Nanobody substitutions against a threonyl-tRNA synthetase editing domain protein

The target is a protein containing a threonyl-tRNA synthetase editing domain. Its site consists mostly of beta strands, with a short acidic stretch of loop, and mixes aromatic, small nonpolar and charged side chains.

Target sequence: MKLLMFDTNEFWYKPFQKTLETAQTAVDEAAFADSLVIFVNVEEEDELQKDKSIRKAAENILWLAKKTGRTKVVLHSFAHLSESKSGIGFAEAALQGIRDRLAAKGLTVAITPFGYFLEFKIHVKGESLAKVWKSV

Starting binder, a 120-residue nanobody (VHH): QVQLQESGGGLVQPGGSLRLSCAASGSVSYIFLMGWYRQDPGKGRELVALIRSFGSIEYAGSVKGRFTISRDNAKNTVYLEMSSLKPEDTAVYYCNAKGVSKTGEELEFWGQGTQVTVSS

Predicted complex (target, then binder):
């Protein structure tokens, strides 16, 4: 699992186009201030590692949240961080598992809508810890 | 809290023009979206125009080319320039804003509405 982690002043997204028939129908644009935004590439090998990869991902995100003082996290499935990607169903479940672990630690966590192409805008901070890459 | 104050509605003849204004006042960390909806008697509210803090704009098809939305970020004010007005533009026009509180909570606000009547 690959994580590209951003400490942001703001993040905005809008659903552009539905790509899955099973996607939720009541999806609207949203914005987030002062949040970590995590681009998550769930990889083929993560289907074998399951809870181990999910737990390690949550631990890395929690570490960055503590270092930056952020209490809000946005998870975004983004299958372009490596040459490997899992099936869509597993990727969705993995992000939900990460969310549940982080929420149990007192963080507020959102996940961007699955089954849509999204338009987005992101304002990443200038600090070195505002852009963190992790492989788990 | 944010309060929305609309102004500029009234009675106008077909082909006429009006300018609606909506000023946001109060405390909110960030207003990312402002716009106008309208409501015909016996119908639900429908989108007229939206503008985002970064300048992206959307119009309803029925008003494209006749209506122009703009925003003054310094005043937290949105404007709707309406031209070539038709009887079918008669409605109550509502200002809408979406923002984020200092604690990160998503908030939505509505104005009280301003009447626009297009009649001979």
């Amino acid at each position: 699992m690959k994580l590209l982690m951003f400490d942001t002043n703001e993040f905005w997204y809008k659903p552009f186009q539905k790509t899955l028939e099973t996607a939720q129908t009541a999806v609207d644009e949203a914005a987030f201030a002062d949040s970590l935004v995590i681009f998550v590439n769930v990889e083929e090998e993560d289907e074998l590692q399951k809870d181990k990869s999910i737990r390690k991902a949550a631990e890395n995100i929690l570490w960055l949240a503590k270092k930056t003082g952020r209490t809000k996290v946005v998870l975004h499935s983004f299958a372009h961080l490596s040459e490997s990607k899992s099936g869509i169903g597993f990727a969705e479940a993995a992000l939900q598992g990460i969310r549940d672990r982080l929420a149990a630690k007192g963080l507020t966590v959102a996940i961007t809508p699955f089954g849509y192409f999204l338009e987005f805008k992101i304002h990443v901070k200038g600090e070195s810890l505002a852009k963190v890459w992790k492989s788990v | 809290q944010v309060q929305l104050q609309e102004s500029g509605g009234g009675l106008v003849q077909p082909g006429g023009s009006l300018r609606l204004s909506c000023a946001a006042s109060g405390s909110v960390s960030y207003i990312f979206l402002m716009g106008w909806y309208r409501q015909d008697p016996g119908k639900g509210r429908e989108l007229v125009a939206l503008i985002r803090s970064f300048g992206s704009i959307e119009y309803a098809g029925s008003v494209k080319g006749r209506f122009t939305i703009s925003r003054d970020n310094a005043k937290n004010t949105v404007y709707l320039e309406m031209s070539s007005l038709k009887p079918e533009d008669t409605a109550v026009y509502y200002c809408n804003a979406k923002g984020v509180s200092k604690t990160g909570e998503e908030l939505e606000f509505w104005g009280q509405g301003t009447q626009v009547t297009v009649s001979s």

All structures and binding effects here are computed, so experiments might show something different. Numbering is sequential along each chain and follows no antibody scheme. Each design is made from and compared with the working design, meaning the best so far, which is initially the starting binder.

Design 1. Substituting Y to S at position 30 (CDR1) and E to M at position 106 (CDR3) is predicted to make binding neither tighter nor looser. The binder gives up an aromatic ring and a negative charge. Neither version has a reliable placement on the target, so contacts cannot explain the result. The starting binder stays.

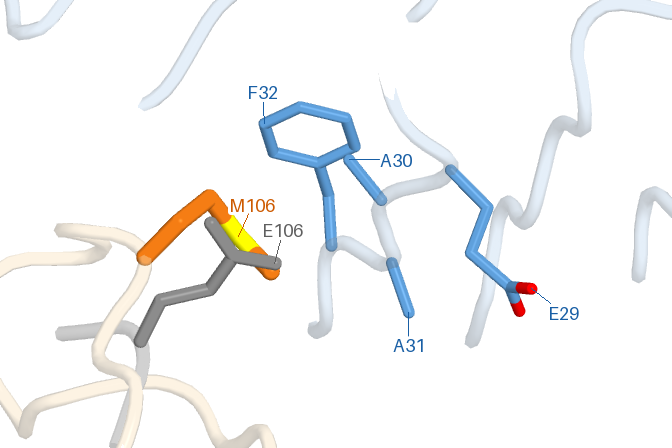
E to M at position 106 with target E29, A30, A31 and F32; close-ups show the old side chain in gray, the new in orange and target residues in blue. Here and below, any dashes link polar atoms that lie close in one sampled model; a bond that most other predictions lack is treated as absent in the text.

Design 2. For F to L at position 54 (CDR2) with G to E at position 104 (CDR3), the affinity prediction is a decline. A ring becomes aliphatic and a flexible glycine becomes an acid, but the binding geometry is too uncertain to say which matters. Both are dropped.

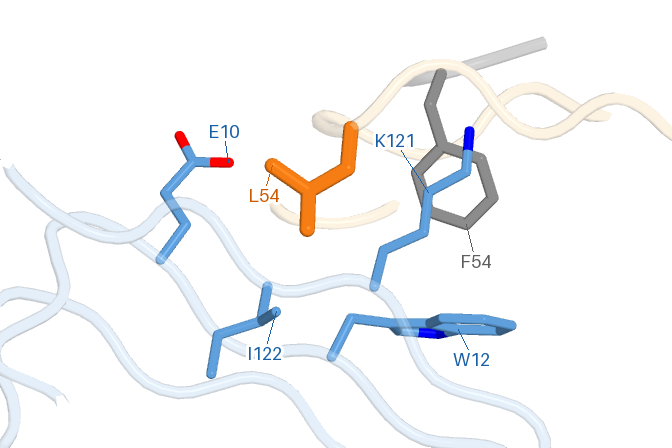
F to L at position 54, with target E10, W12 and K121.

Design 3. After R to E at position 52 (CDR2) and E to Y at position 106, modelled binding deteriorates. One substitution reverses a charge and the other trades an acid for a ring. There are no dependable contacts to interpret, and neither is kept.

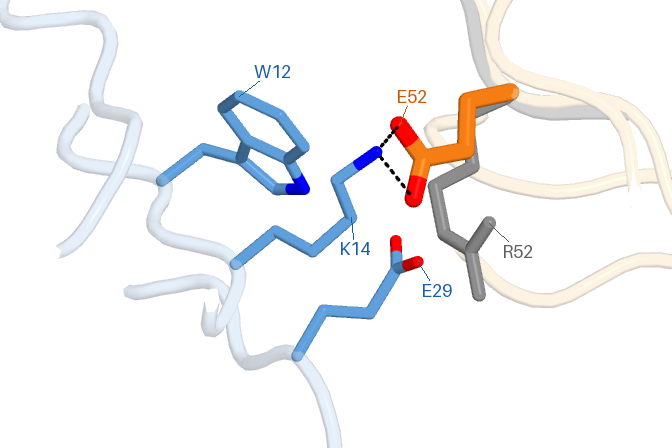
R to E at position 52, with the old binder laid onto the new pose beside target W12, K14 and E29.

Design 4. Built into the working design, F to S at position 54 and G to R at position 104 loosen predicted binding. As in design 2, losing the ring or the glycine could be responsible, though the placement remains unresolved. The starting binder is retained.

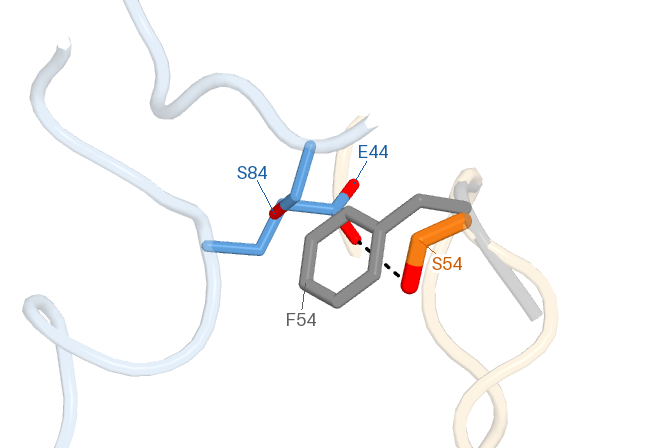
F to S at position 54, with the old binder laid onto the new pose beside target E44 and S84.

Design 5. Per the model, Y to K at position 30 with K to Y at position 102 (CDR3) probably boosts affinity. The binder now takes a well-defined position, with its Y102 against target A33 and its K30 making no lasting contact. A ring covering alanine's methyl group may help, but the two effects are not separated. This becomes the working design.

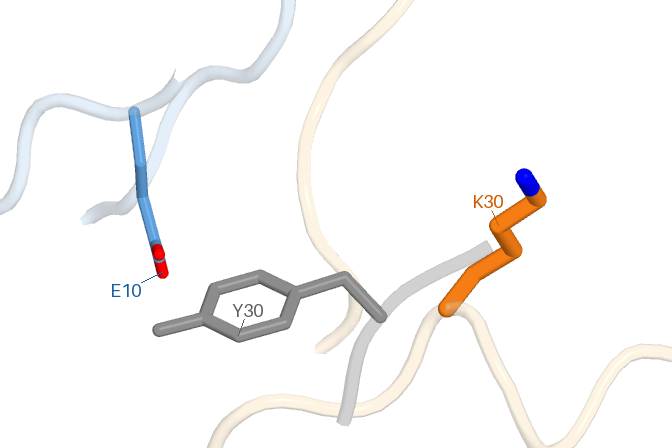
Y to K at position 30, with target E10.

Design 6. With the working design as the baseline, V to I at position 100 (CDR3) and G to L at position 104 keep predicted affinity about level. Binder G104 only grazes target K72 and T108, whereas L104 rests against both and against target F32, V109 and A110. However, the binder shifts, and position 100 trades target A31, F32 and A33 for A30. Binder S101 loses its backbone hydrogen bond with target A31, and binder Y102 leaves target A33. These losses may cancel both the new packing and the relief of moving binder E58 away from the like charge of target E29. Design 5 stays.

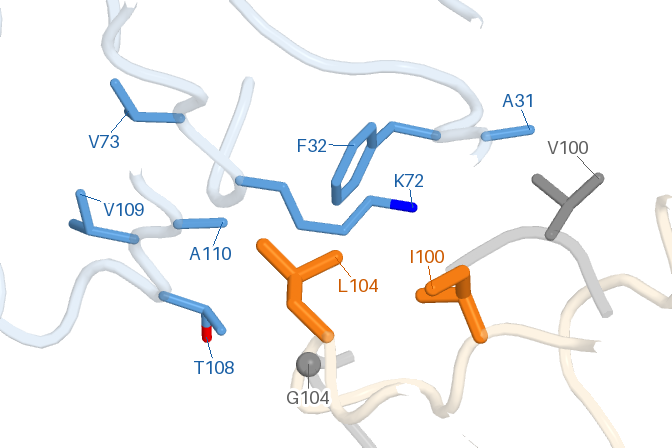
G to L at position 104 and V to I at position 100, with target A31, F32, K72, T108 and A110.

Design 7. Substituting K to H at position 30 and G to L at position 104 is predicted to make a far tighter binder. Where K30 has no steady partner, H30 hydrogen-bonds to target E10 and lies against target A31, F32 and A33. L104 again covers target F32, K72, T108, V109 and A110, a patch offering nonpolar surface that glycine cannot fill. As the binder shifts, its S53 gains a hydrogen bond to target E10, its E106 meets target A30, and its E58 moves away from target E29. Binder F32 loses target W12, and binder V100 loses target A31. Since L104 brings no net gain in design 6, the benefit may depend on the compact, polar histidine ring or on the combination. This becomes the working design.

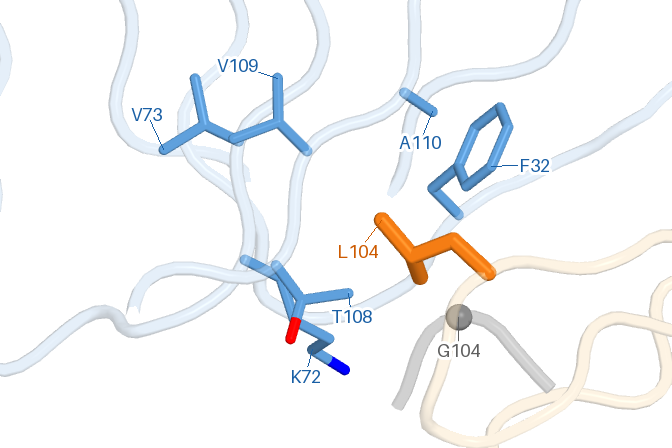
G to L at position 104, with target F32, K72, T108, V109 and A110.

Design 8. For F to Y at position 54 with V to P at position 100, the affinity prediction is a steep decline. In the working design, F54 sits against target W12 and K121, and V100 against target F32. The variant has no reliable placement. The added hydroxyl may fit poorly, or proline may distort CDR3. Neither is kept.

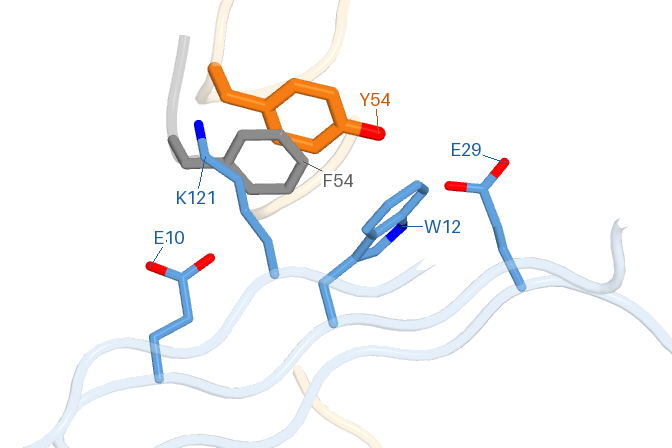
F to Y at position 54, with target E10, W12, E29 and K121.

Design 9. After K to L at position 98 (CDR3) and L to N at position 104, modelled binding deteriorates sharply. Leucine cannot replace the salt bridge from binder K98 to target D28, and polar asparagine probably suits the patch around target F32 less well than leucine. Either could explain why the complex is no longer well defined. Design 7 stays.

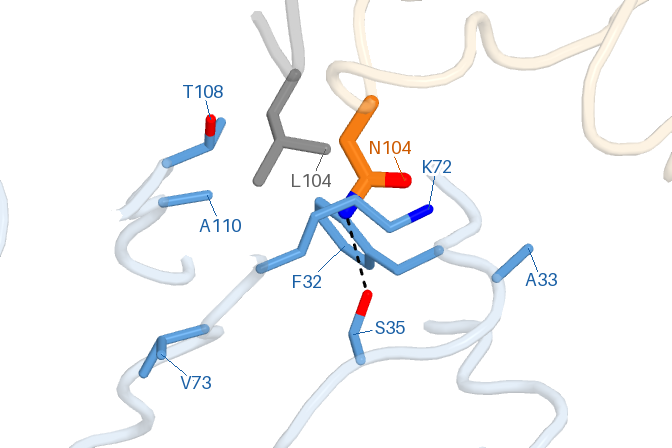
L to N at position 104, with target F32, K72, T108 and A110.

Design 10. Built into the working design, K to Y at position 98 and T to N at position 103 (CDR3) greatly loosen predicted binding. The new contacts are uncertain. Binder T103 only brushes target T108, so losing the salt bridge to target D28 again seems the likelier cause, although it is not tested alone. Both are dropped.

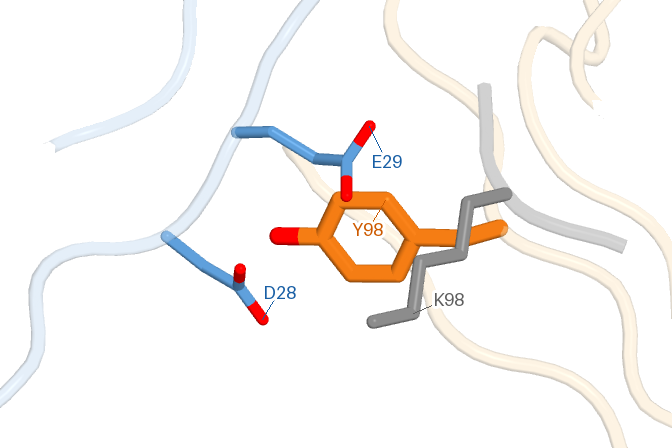
K to Y at position 98, with target D28 and E29.

Design 11. Per the model, R to K at position 52 with V to F at position 100 probably lowers affinity a great deal. Binder R52 lies against target W12 and forms a salt bridge with target E29, despite the nearby positive charge of target K14. Lysine keeps the charge but lacks arginine's flat guanidinium group, while phenylalanine may be too bulky where valine meets target F32. The variant cannot be placed with confidence and is set aside.

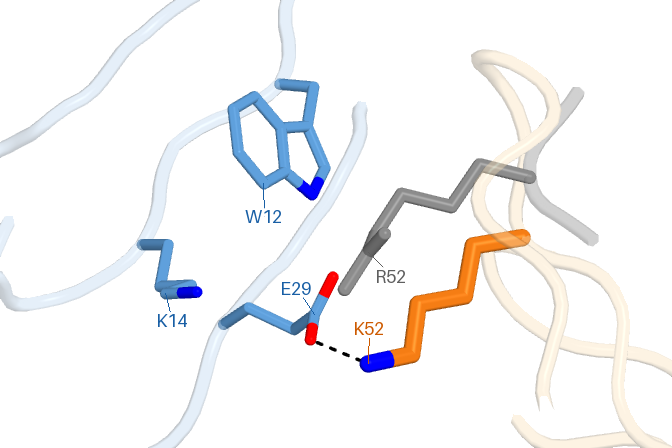
R to K at position 52, with target W12, K14 and E29.

Design 12. Against the working design, F to Y at position 32 and L to D at position 33, both in CDR1, lower predicted affinity steeply. Beforehand, binder F32 contacts target E29, A30 and A31, and binder L33 also touches E29. Afterwards, no clear binding mode emerges. Aspartate may repel E29, or the tyrosine hydroxyl may be hard to accommodate. Neither is carried forward.

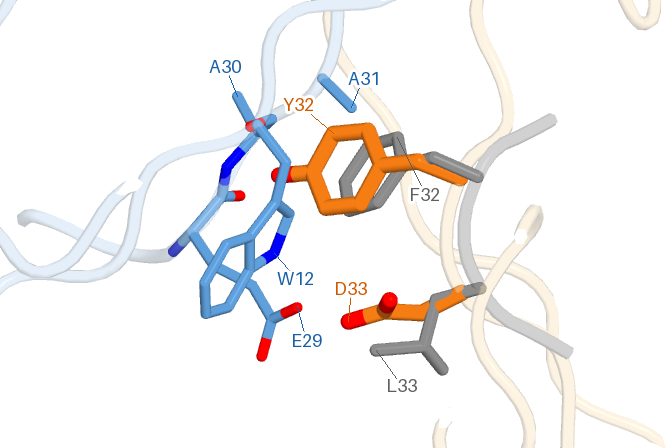
F to Y at position 32 and L to D at position 33, laid onto the earlier pose beside target W12, E29, A30 and A31.

Design 13. Substituting S to D at position 29 (CDR1) and V to I at position 100 is expected to make a tighter binder. Binder S29 hydrogen-bonds to target K72, whereas D29 lies against that lysine and forms a salt bridge with it. I100 keeps valine's contact with target F32. The charge pair is a plausible source of the gain, though the larger isoleucine may contribute. This becomes the working design.

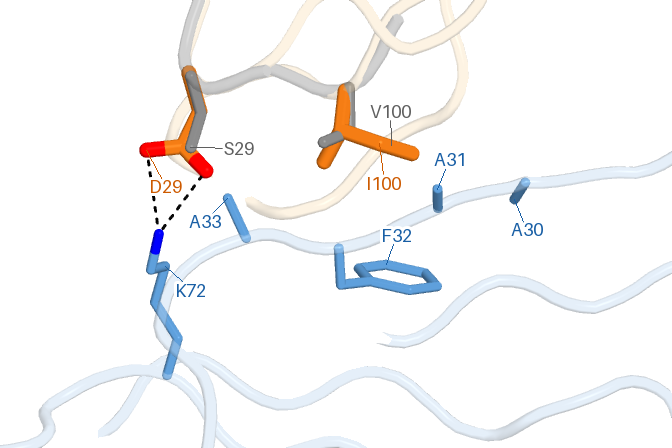
V to I at position 100 and S to D at position 29, with target A31, F32, A33 and K72.

Design 14. For R to V at position 52 with F to L at position 54, the affinity prediction is a large decline. Both original side chains lie against target W12, and smaller aliphatic ones probably cover its ring less well. Valine also cannot form the salt bridge to target E29. The binder's position becomes uncertain, and both substitutions are dropped.

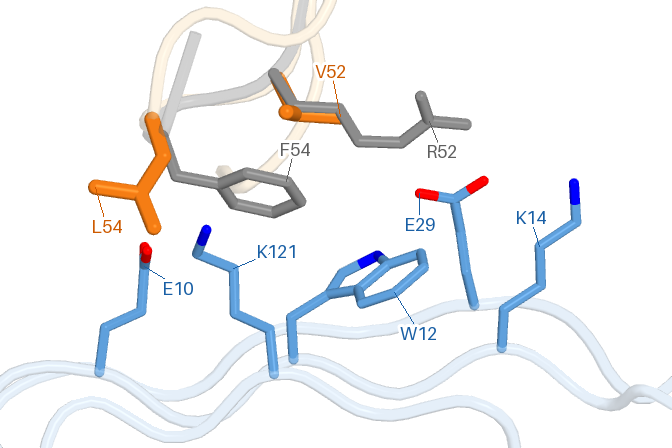
F to L at position 54 and R to V at position 52, laid onto the earlier pose beside target W12, K14, E29 and K121.

Design 15. After L to V at position 33 and R to M at position 52, modelled binding deteriorates severely. Both original residues contact target E29, and the variant gives no trustworthy contacts. Methionine is long but uncharged, and valine is shorter than leucine, so either may weaken the hold on E29. Neither is kept.

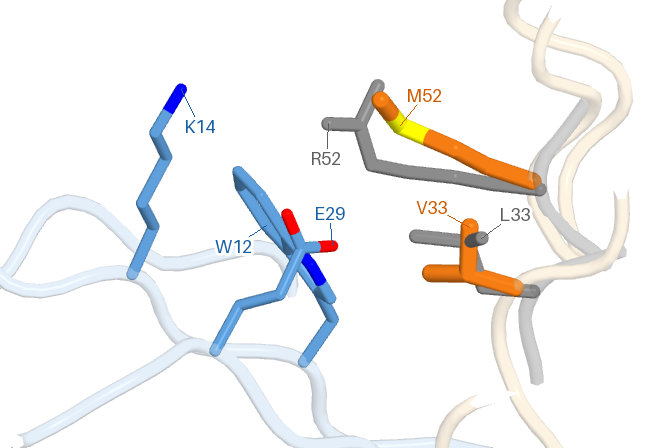
R to M at position 52 and L to V at position 33, laid onto the earlier pose beside target W12, K14 and E29.

The best overall is design 13, which has a confidently modelled interface and is predicted to bind far better than the starting binder. It carries the new residues D29, H30, I100, Y102 and L104.

Final sequence: QVQLQESGGGLVQPGGSLRLSCAASGSVDHIFLMGWYRQDPGKGRELVALIRSFGSIEYAGSVKGRFTISRDNAKNTVYLEMSSLKPEDTAVYYCNAKGISYTLEELEFWGQGTQVTVSS

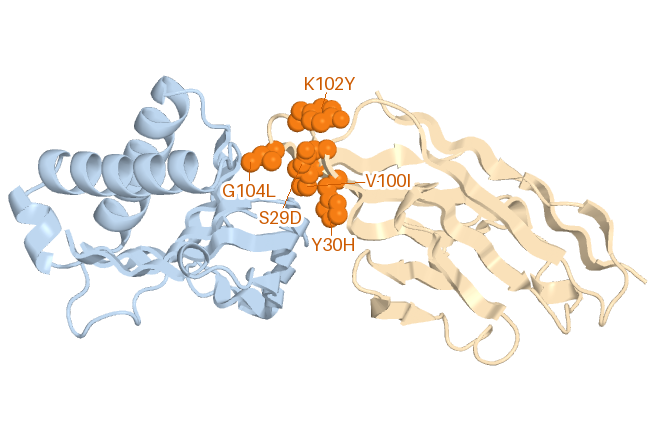
The final complex, with the target in pale blue, the binder in pale orange and side chains that differ from the start as orange spheres.

The predictions favor a binder that covers the strands with nonpolar side chains and pairs with the nearby charges. Binder L104 and a branched aliphatic residue at position 100 meet target F32, binder F54 lies against target W12 and K121, and binder F32 and L33 cover the stretch around target E29. Salt bridges call for an acid at position 29 facing target K72, arginine at 52 facing target E29 and lysine at 98 facing target D28. Hydrogen bonds join binder H30 and S53 to target E10, and binder E106 to target Y13.

Because the substitutions come in pairs, the cost of any single one is an inference. With that caveat, the predictions favor leaving binder R52, F54 and K98 alone, even when a replacement looks conservative. They also favor avoiding proline or a large ring at position 100, polar or charged side chains at 104, tyrosine at 32, and an acidic or shorter residue at 33.